# Mutating a minibinder against shikimate kinase

The target is shikimate kinase from a Gammaproteobacteria bacterium.

Target sequence: MNIFIVGPMGSGKTTVGKILANELFLDFYDTDAMIEEKTGVSIDWIFDIEGEEGFRKRETEVLKEMVASNSIVLATGGGIVITEENRELLASRGTVFYLHTPLKTQIERTSKDKDRPLLKNQDPAKILSELQESRLSFYEKVADYIIETENKSGPEVANEIIKLTKNYG

Starting binder: GPRPPSVFVVTAGGFPYLVVTPDAELLERLAAEFGLEAKFIPPENLGGLDYVFDNDDEDIDEEALEAANEAFDRFADRLEELEAQ

Here is the predicted structure of the unmutated complex.
Amino acid sequence: MNIFIVGPMGSGKTTVGKILANELFLDFYDTDAMIEEKTGVSIDWIFDIEGEEGFRKRETEVLKEMVASNSIVLATGGGIVITEENRELLASRGTVFYLHTPLKTQIERTSKDKDRPLLKNQDPAKILSELQESRLSFYEKVADYIIETENKSGPEVANEIIKLTKNYG
Amino acid sequence: GPRPPSVFVVTAGGFPYLVVTPDAELLERLAAEFGLEAKFIPPENLGGLDYVFDNDDEDIDEEALEAANEAFDRFADRLEELEAQ
């Protein structure tokens, strides 16, 4: 049983994924962490030198390796769904949970401690909303289940996923 | 006509802040004056923001964050003041 978690930045993928892996006795992995481990450099360095295109190629390479595993929980980067091959791999190799968070809540979570840095002048919120909107149909297309996260703790979200995995295999 | 605004990640005390400015040169000079790092994000690399701001499971040092917010606030207030001139 492979559980894949998709969703935008600030949706709680890593927190929920770690709880799931612990409760279901599965190994936890994160595609962004695996990219850094495999390359030996930071993701920031990859974007600086190779751009987003280079990062997306490495993201797909890591995903191919990870979906060959069994009995894992995989938290994925917010943009992993942009690449068609990635959507096909996720849909065919496990159960995909999309953590849906309203845009306002997503912005607040990515700021952590007030909306001041991201929402000053409203232009940063516009950049983030456009990024989220460009991906929305891809998240919905790849997901087996959509989990609403607003007003729920990480453990509450994880418990919903656990119930779904026990009912449907 | 007006140029599209530039997107930067400004780092204060190790914490990233997203800044949009019509005057990239002013932002870069002011960030250097305030001792902050400023990194231009070209439109084709906006996807990189996924990893900069994805911090949903980190234990945050609250005192460090408060100090960073204060440093960033001083910079951001000054930038806004100069841009309004």

All structures and binding effects described here are computed predictions, not measurements.

## Variant 1: Y51N/D57L

Y51N/D57L scores below the starting design, which remains the baseline. Binder Y51, on helix 2, originally rests against target I43 and F47, while binder D57 has no stable partner. The variant cannot be placed reliably, so losing aromatic packing is only a plausible cause.

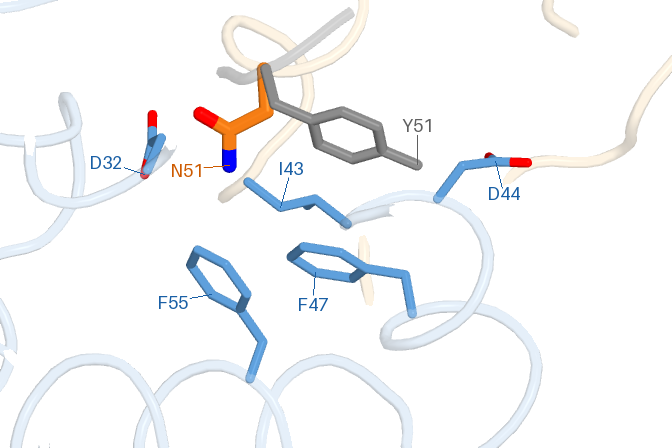
Y51N overlaid on the earlier pose near target I43 and F47, with the old side chain gray, the new one orange and target residues blue. These views use one predicted model apiece and draw its polar contacts as dashes; the text counts only contacts that most of the models share.

## Variant 2: G48Y/D73A

Predicted affinity is far higher with G48Y/D73A, which becomes the baseline. On helix 2, glycine only grazes target F47, whereas tyrosine lies against target F47 and D44 and hydrogen-bonds to the latter. D73A removes a faint contact with target R116. The tyrosine, offering both a ring and a hydroxyl, is the likelier contributor, although neither mutation is tested alone.

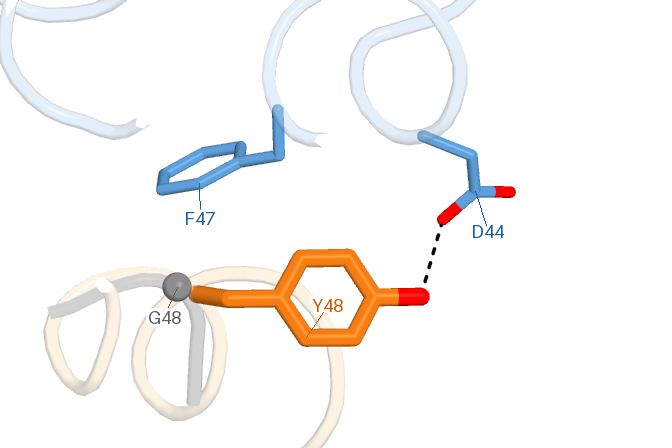
G48Y beside target D44 and F47.

## Variant 3: L49F/D54E

L49F/D54E scores level with the baseline and is not kept. Phenylalanine firms up leucine's light contacts with target M9, L128 and L131. The loop glutamate escapes the like charge of target D32, forming a salt bridge with target K13 and a hydrogen bond to the target G10 backbone. These attractive contacts leave the tie unexplained.

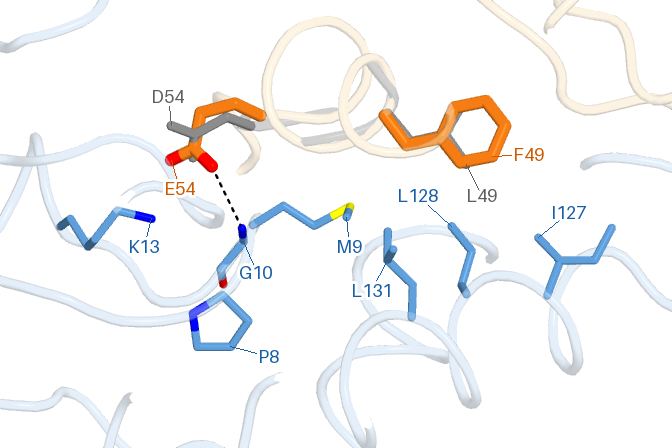
L49F/D54E with target M9, G10, K13, L128 and L131.

## Variant 4: Y17M/N55H

With Y17M/N55H, predicted affinity is essentially unchanged, and the baseline stays. Methionine on strand 2 gives up a marginal contact with target L118. In the loop, histidine replaces a hydrogen bond to the target R109 backbone with one to target K112, perhaps an even trade.

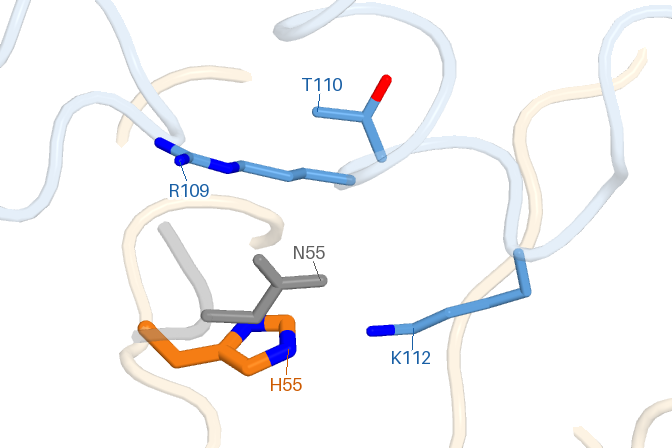
N55H near target R109, T110 and K112.

## Variant 5: E44G/F53L

E44G/F53L is expected to make little difference and is set aside. Binder position 44 only brushes target E52 with either residue. On helix 2, F53L exchanges contact with target T110 for target M9, suggesting that another sizeable hydrophobic side chain can serve here.

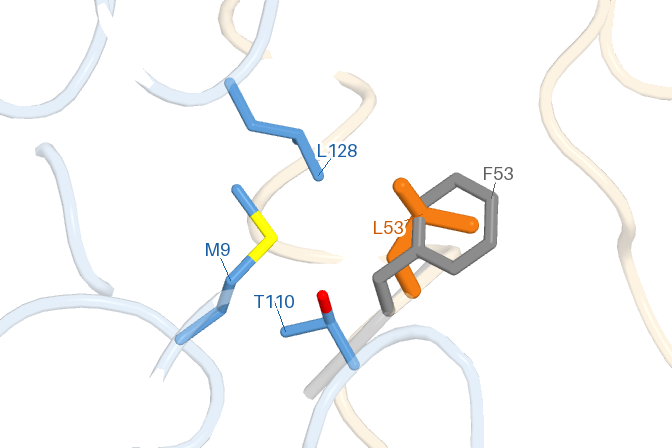
F53L among target M9, T110 and L128.

## Variant 6: L49E/E58D

L49E/E58D is far inferior by the score and is dropped. In the baseline, binder L49 sits lightly against target M9, I127, L128 and L131, and binder E58 skims target T15. No dependable binding geometry emerges for the variant. A carboxylate facing that nonpolar patch would shed water without compensation, a likely liability.

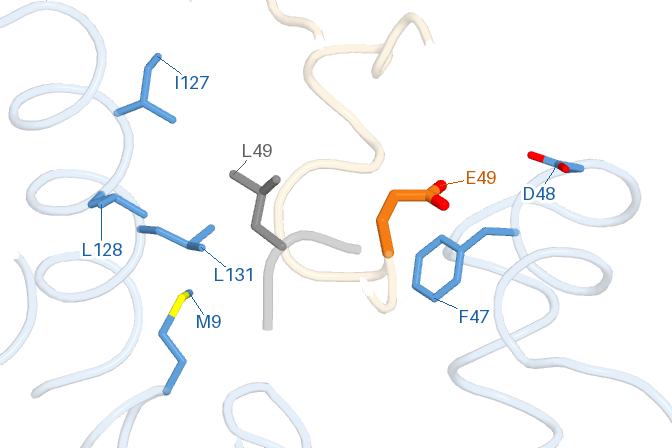
L49E overlaid on the earlier pose, near target M9, I127, L128 and L131.

## Variant 7: E25A/F53L

E25A/F53L ties with the baseline and is not adopted. Binder position 25, on helix 1, has no lasting target contact before or after. F53L again swaps target T110 for M9, strengthening the inference that leucine is tolerated.

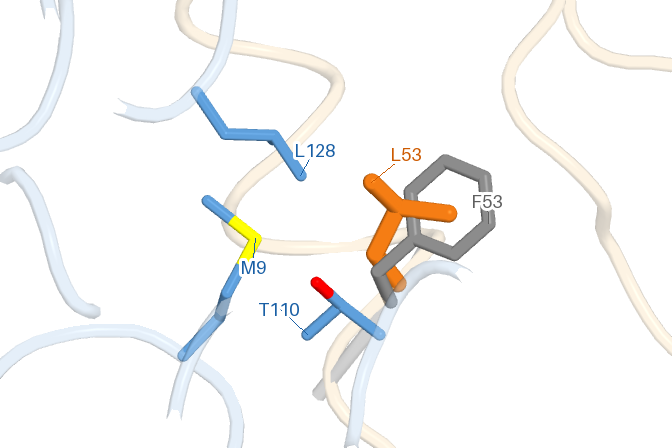
F53L with target M9, T110 and L128.

## Variant 8: D54R/E58Y

Predicted affinity is lower for D54R/E58Y, so the baseline holds. Arginine replaces a repulsion from target D32 with a salt bridge to target E36. Tyrosine covers target G12, T15, S153 and G154, where glutamate hardly reached T15. However, the binder shifts and its Y51 loses target E36 and I43, which may outweigh the local gains.

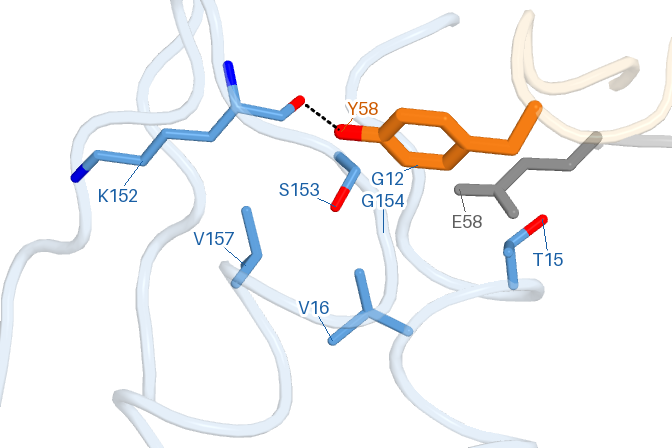
E58Y near target G12, T15, S153 and G154, with the old binder overlaid on the new pose.

## Variant 9: F53T/D54V

F53T/D54V is expected to hurt and is discarded. Threonine loses phenylalanine's contact with target T110 and scarcely reaches target M9. Valine removes the charge near target D32 and settles against target M9 and R109. Again the binder moves and its Y51 loses target E36 and I43, so these positions may help seat helix 2.

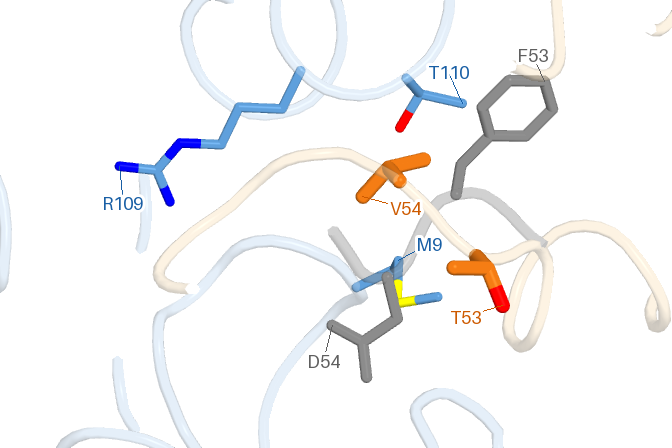
F53T/D54V near target M9, R109 and T110, with the old binder overlaid on the new pose.

## Variant 10: L18V/V20G

L18V/V20G scores far below the baseline and is rejected. Both mutations shorten strand 2 side chains. Binder position 18 keeps target P124 but loses L128, while position 20 gives up target D123 and P124 for glancing contacts. Reduced hydrophobic burial probably matters, and glycine may also loosen the strand.

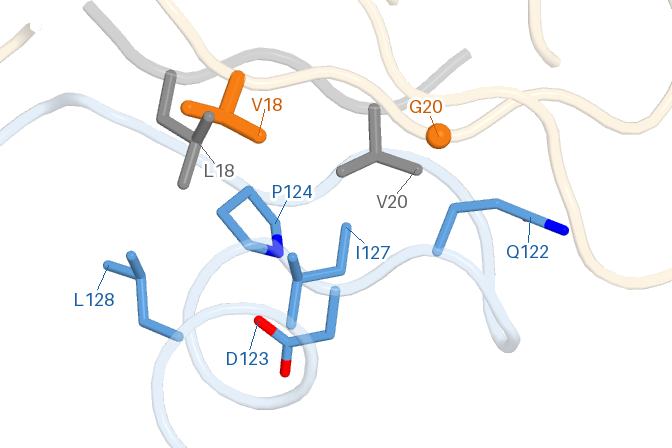
L18V/V20G facing target D123, P124 and L128.

## Variant 11: Y48R/N55S

Y48R/N55S is inferior by the score and is not kept. Arginine preserves contact with target F47 and forms salt bridges with target D44 and D48, while serine loses asparagine's hydrogen bond to the target R109 backbone. Salt bridges carry a desolvation cost and may not replace an aromatic ring, but either mutation could be responsible.

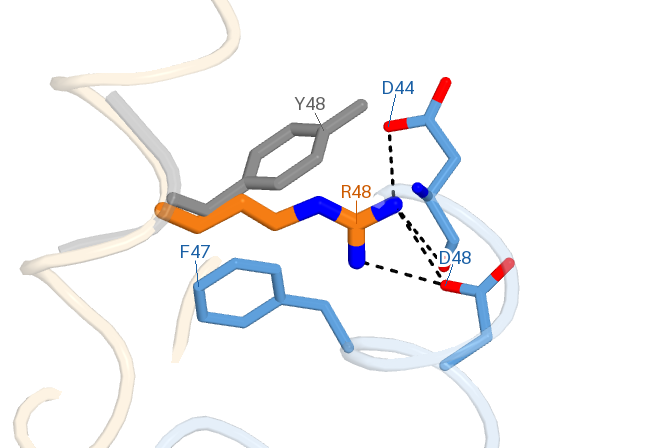
Y48R beside target D44, F47 and D48.

## Variant 12: E44D/D50R

Predicted affinity is far lower with E44D/D50R, leaving the baseline in place. Binder E44 is peripheral, but binder D50 nestles against target M9 and G78 and pairs with target R135. The variant's placement is uncertain. Reversing the charge beside an arginine plausibly turns attraction into repulsion.

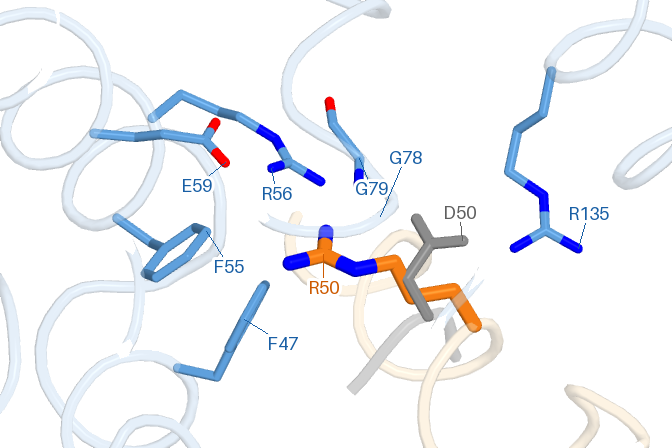
D50R among target R56, G78, G79 and R135.

## Variant 13: L49H/D56Q

L49H/D56Q is expected to hurt greatly and is dropped. Histidine brings polarity to the nonpolar patch around target L128 and L131. Glutamine removes the charge of binder D56, a loop residue that hydrogen-bonds to the backbone of target T14 and T15. Either could be damaging, and there is no trustworthy pose to distinguish them.

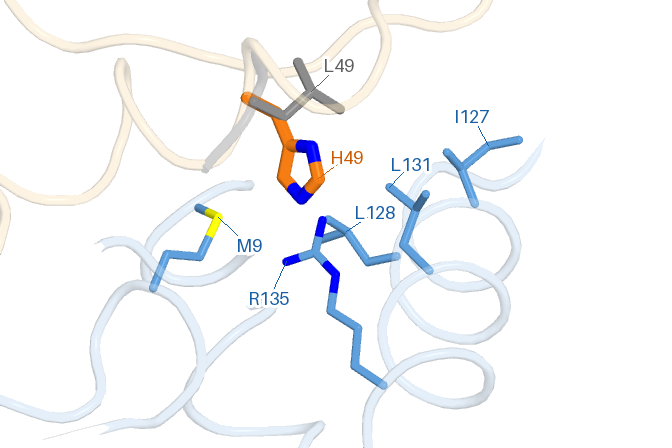
L49H near target M9, I127, L128 and L131.

## Variant 14: Y17E/V19W

Y17E/V19W scores above the baseline and replaces it. Where tyrosine merely grazed target L118, glutamate hydrogen-bonds to target S111 and forms a salt bridge with target R116. Tryptophan reaches target L119 and Q122, whereas valine had no consistent partner. Between them, binder L18 gains a backbone-to-backbone hydrogen bond with target T110. Strand 2 appears better anchored, though the credit cannot be divided.

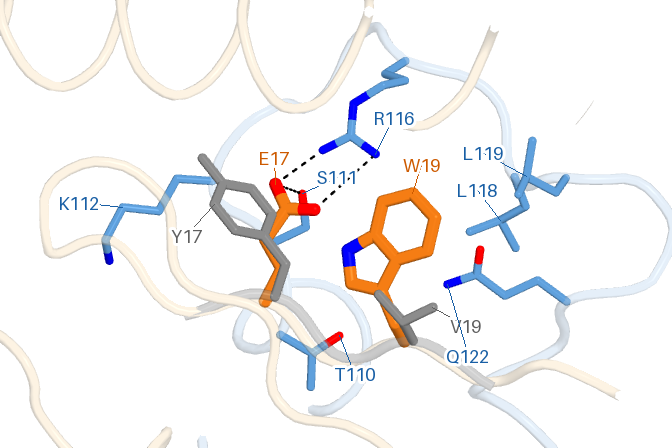
Y17E/V19W with target S111, R116, L119 and Q122.

## Variant 15: E17S/G47Y

E17S/G47Y falls far below the new baseline and is rejected. Serine loses glutamate's bonds to target S111 and R116, and binder L18 lets go of target T110. Binder G47 had a backbone hydrogen bond to target E52; tyrosine instead reaches target F55, E59, G79 and their neighbours. These extensive contacts may reflect crowding, or may simply fail to offset the strand's losses.

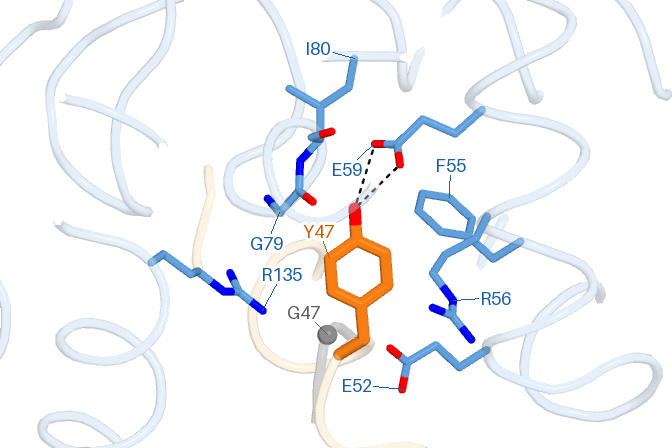
G47Y among target E52, F55, E59, G79 and R135.

## Variant 16: P22Y/G47A

P22Y/G47A leaves predicted affinity about the same and is not carried forward. The loop tyrosine touches target N121 less than proline does. Alanine rests against target F47 and E52 in place of glycine's backbone hydrogen bond, so binder position 47 seems to have room for a methyl group.

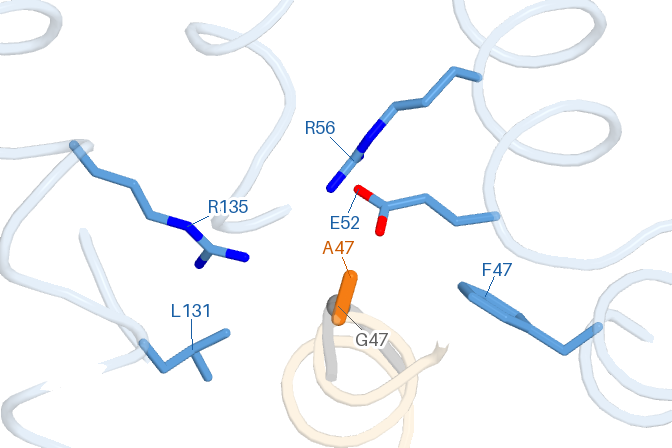
G47A beside target F47 and E52.

## Variant 17: Y51W/I60Y

Y51W/I60Y is neither superior nor inferior by the score, so the baseline stands. Tryptophan loses the hydrogen bond to target E36 but keeps target I43 and adds D32 and D44. I60Y gives up a loop contact with target K112. Binder position 51 apparently accepts another aromatic residue, unless opposing effects cancel.

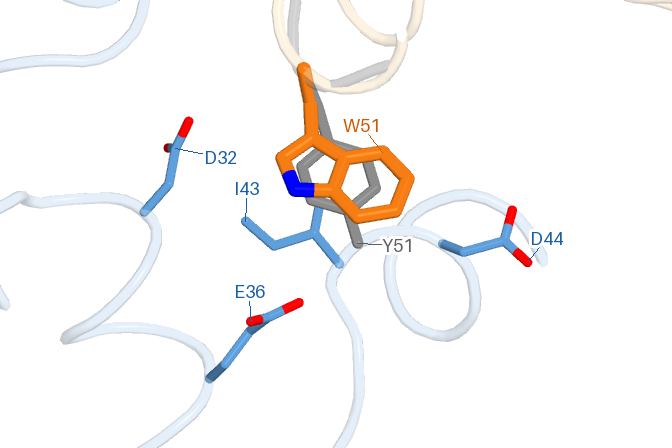
Y51W with target D32, E36, I43 and D44.

## Variant 18: W19V/Y48G

Predicted affinity is far lower for W19V/Y48G, and both reversions are discarded. Valine keeps target L119 but loses Q122, and glycine forfeits the hydrogen bond to target D44 and most contact with target F47. Binder E17 also loses target S111. This supports the value of the aromatic pair without separating their contributions.

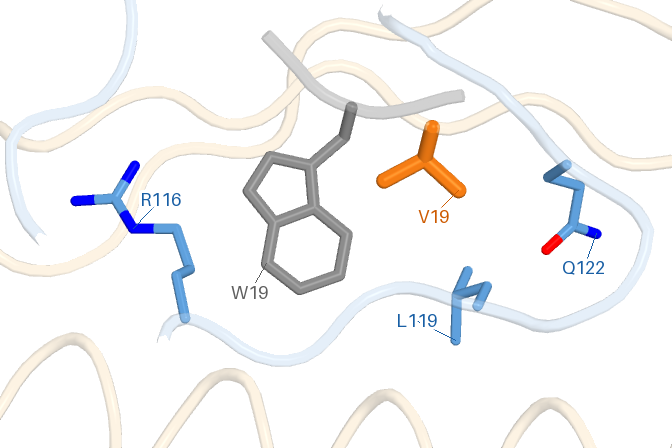
W19V near target R116, L119 and Q122.

## The final design: Y17E/V19W/G48Y/D73A

The best design is variant 14, which adds Y17E/V19W to G48Y/D73A. It scores far above the start, and its interface is predicted with confidence.

Final binder: GPRPPSVFVVTAGGFPELWVTPDAELLERLAAEFGLEAKFIPPENLGYLDYVFDNDDEDIDEEALEAANEAFARFADRLEELEAQ

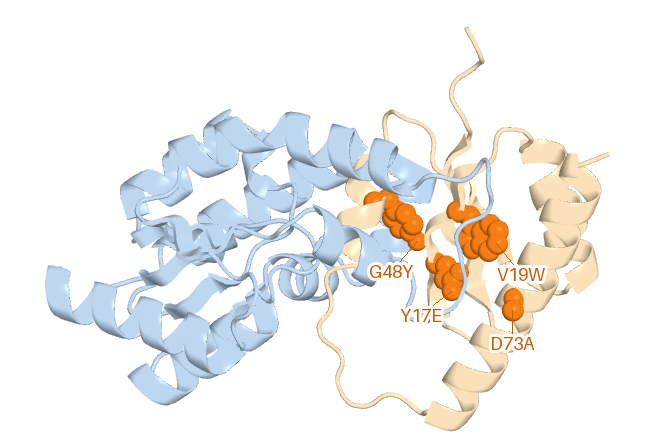
The whole final complex, with the target pale blue, the binder pale orange and side chains that differ from the start as orange spheres.

## What this target wants from a binder

The predictions favor an interface carried by helix 2, the following loop and strand 2, although paired mutations make each positional preference an inference.

On binder helix 2, they favor glycine or alanine at 47, tyrosine at 48 against target D44 and F47, and aspartate at 50 opposite target R135. Leucine or phenylalanine suits binder positions 49 and 53, and an aromatic residue at 51 covers target I43. In the loop, the favored designs keep acidic residues at 54, near target K13, and at 56, against target T15.

On binder strand 2, they favor glutamate at 17 for target S111 and R116, tryptophan at 19 for target L119 and Q122, and hydrophobic L18 and V20 around target P124.

The predictions disfavor trimming these strand residues, placing polar side chains at binder position 49, reversing the charge at 50 or 54, and adding a bulky ring at 47. New contacts deserve caution when established ones disappear alongside them.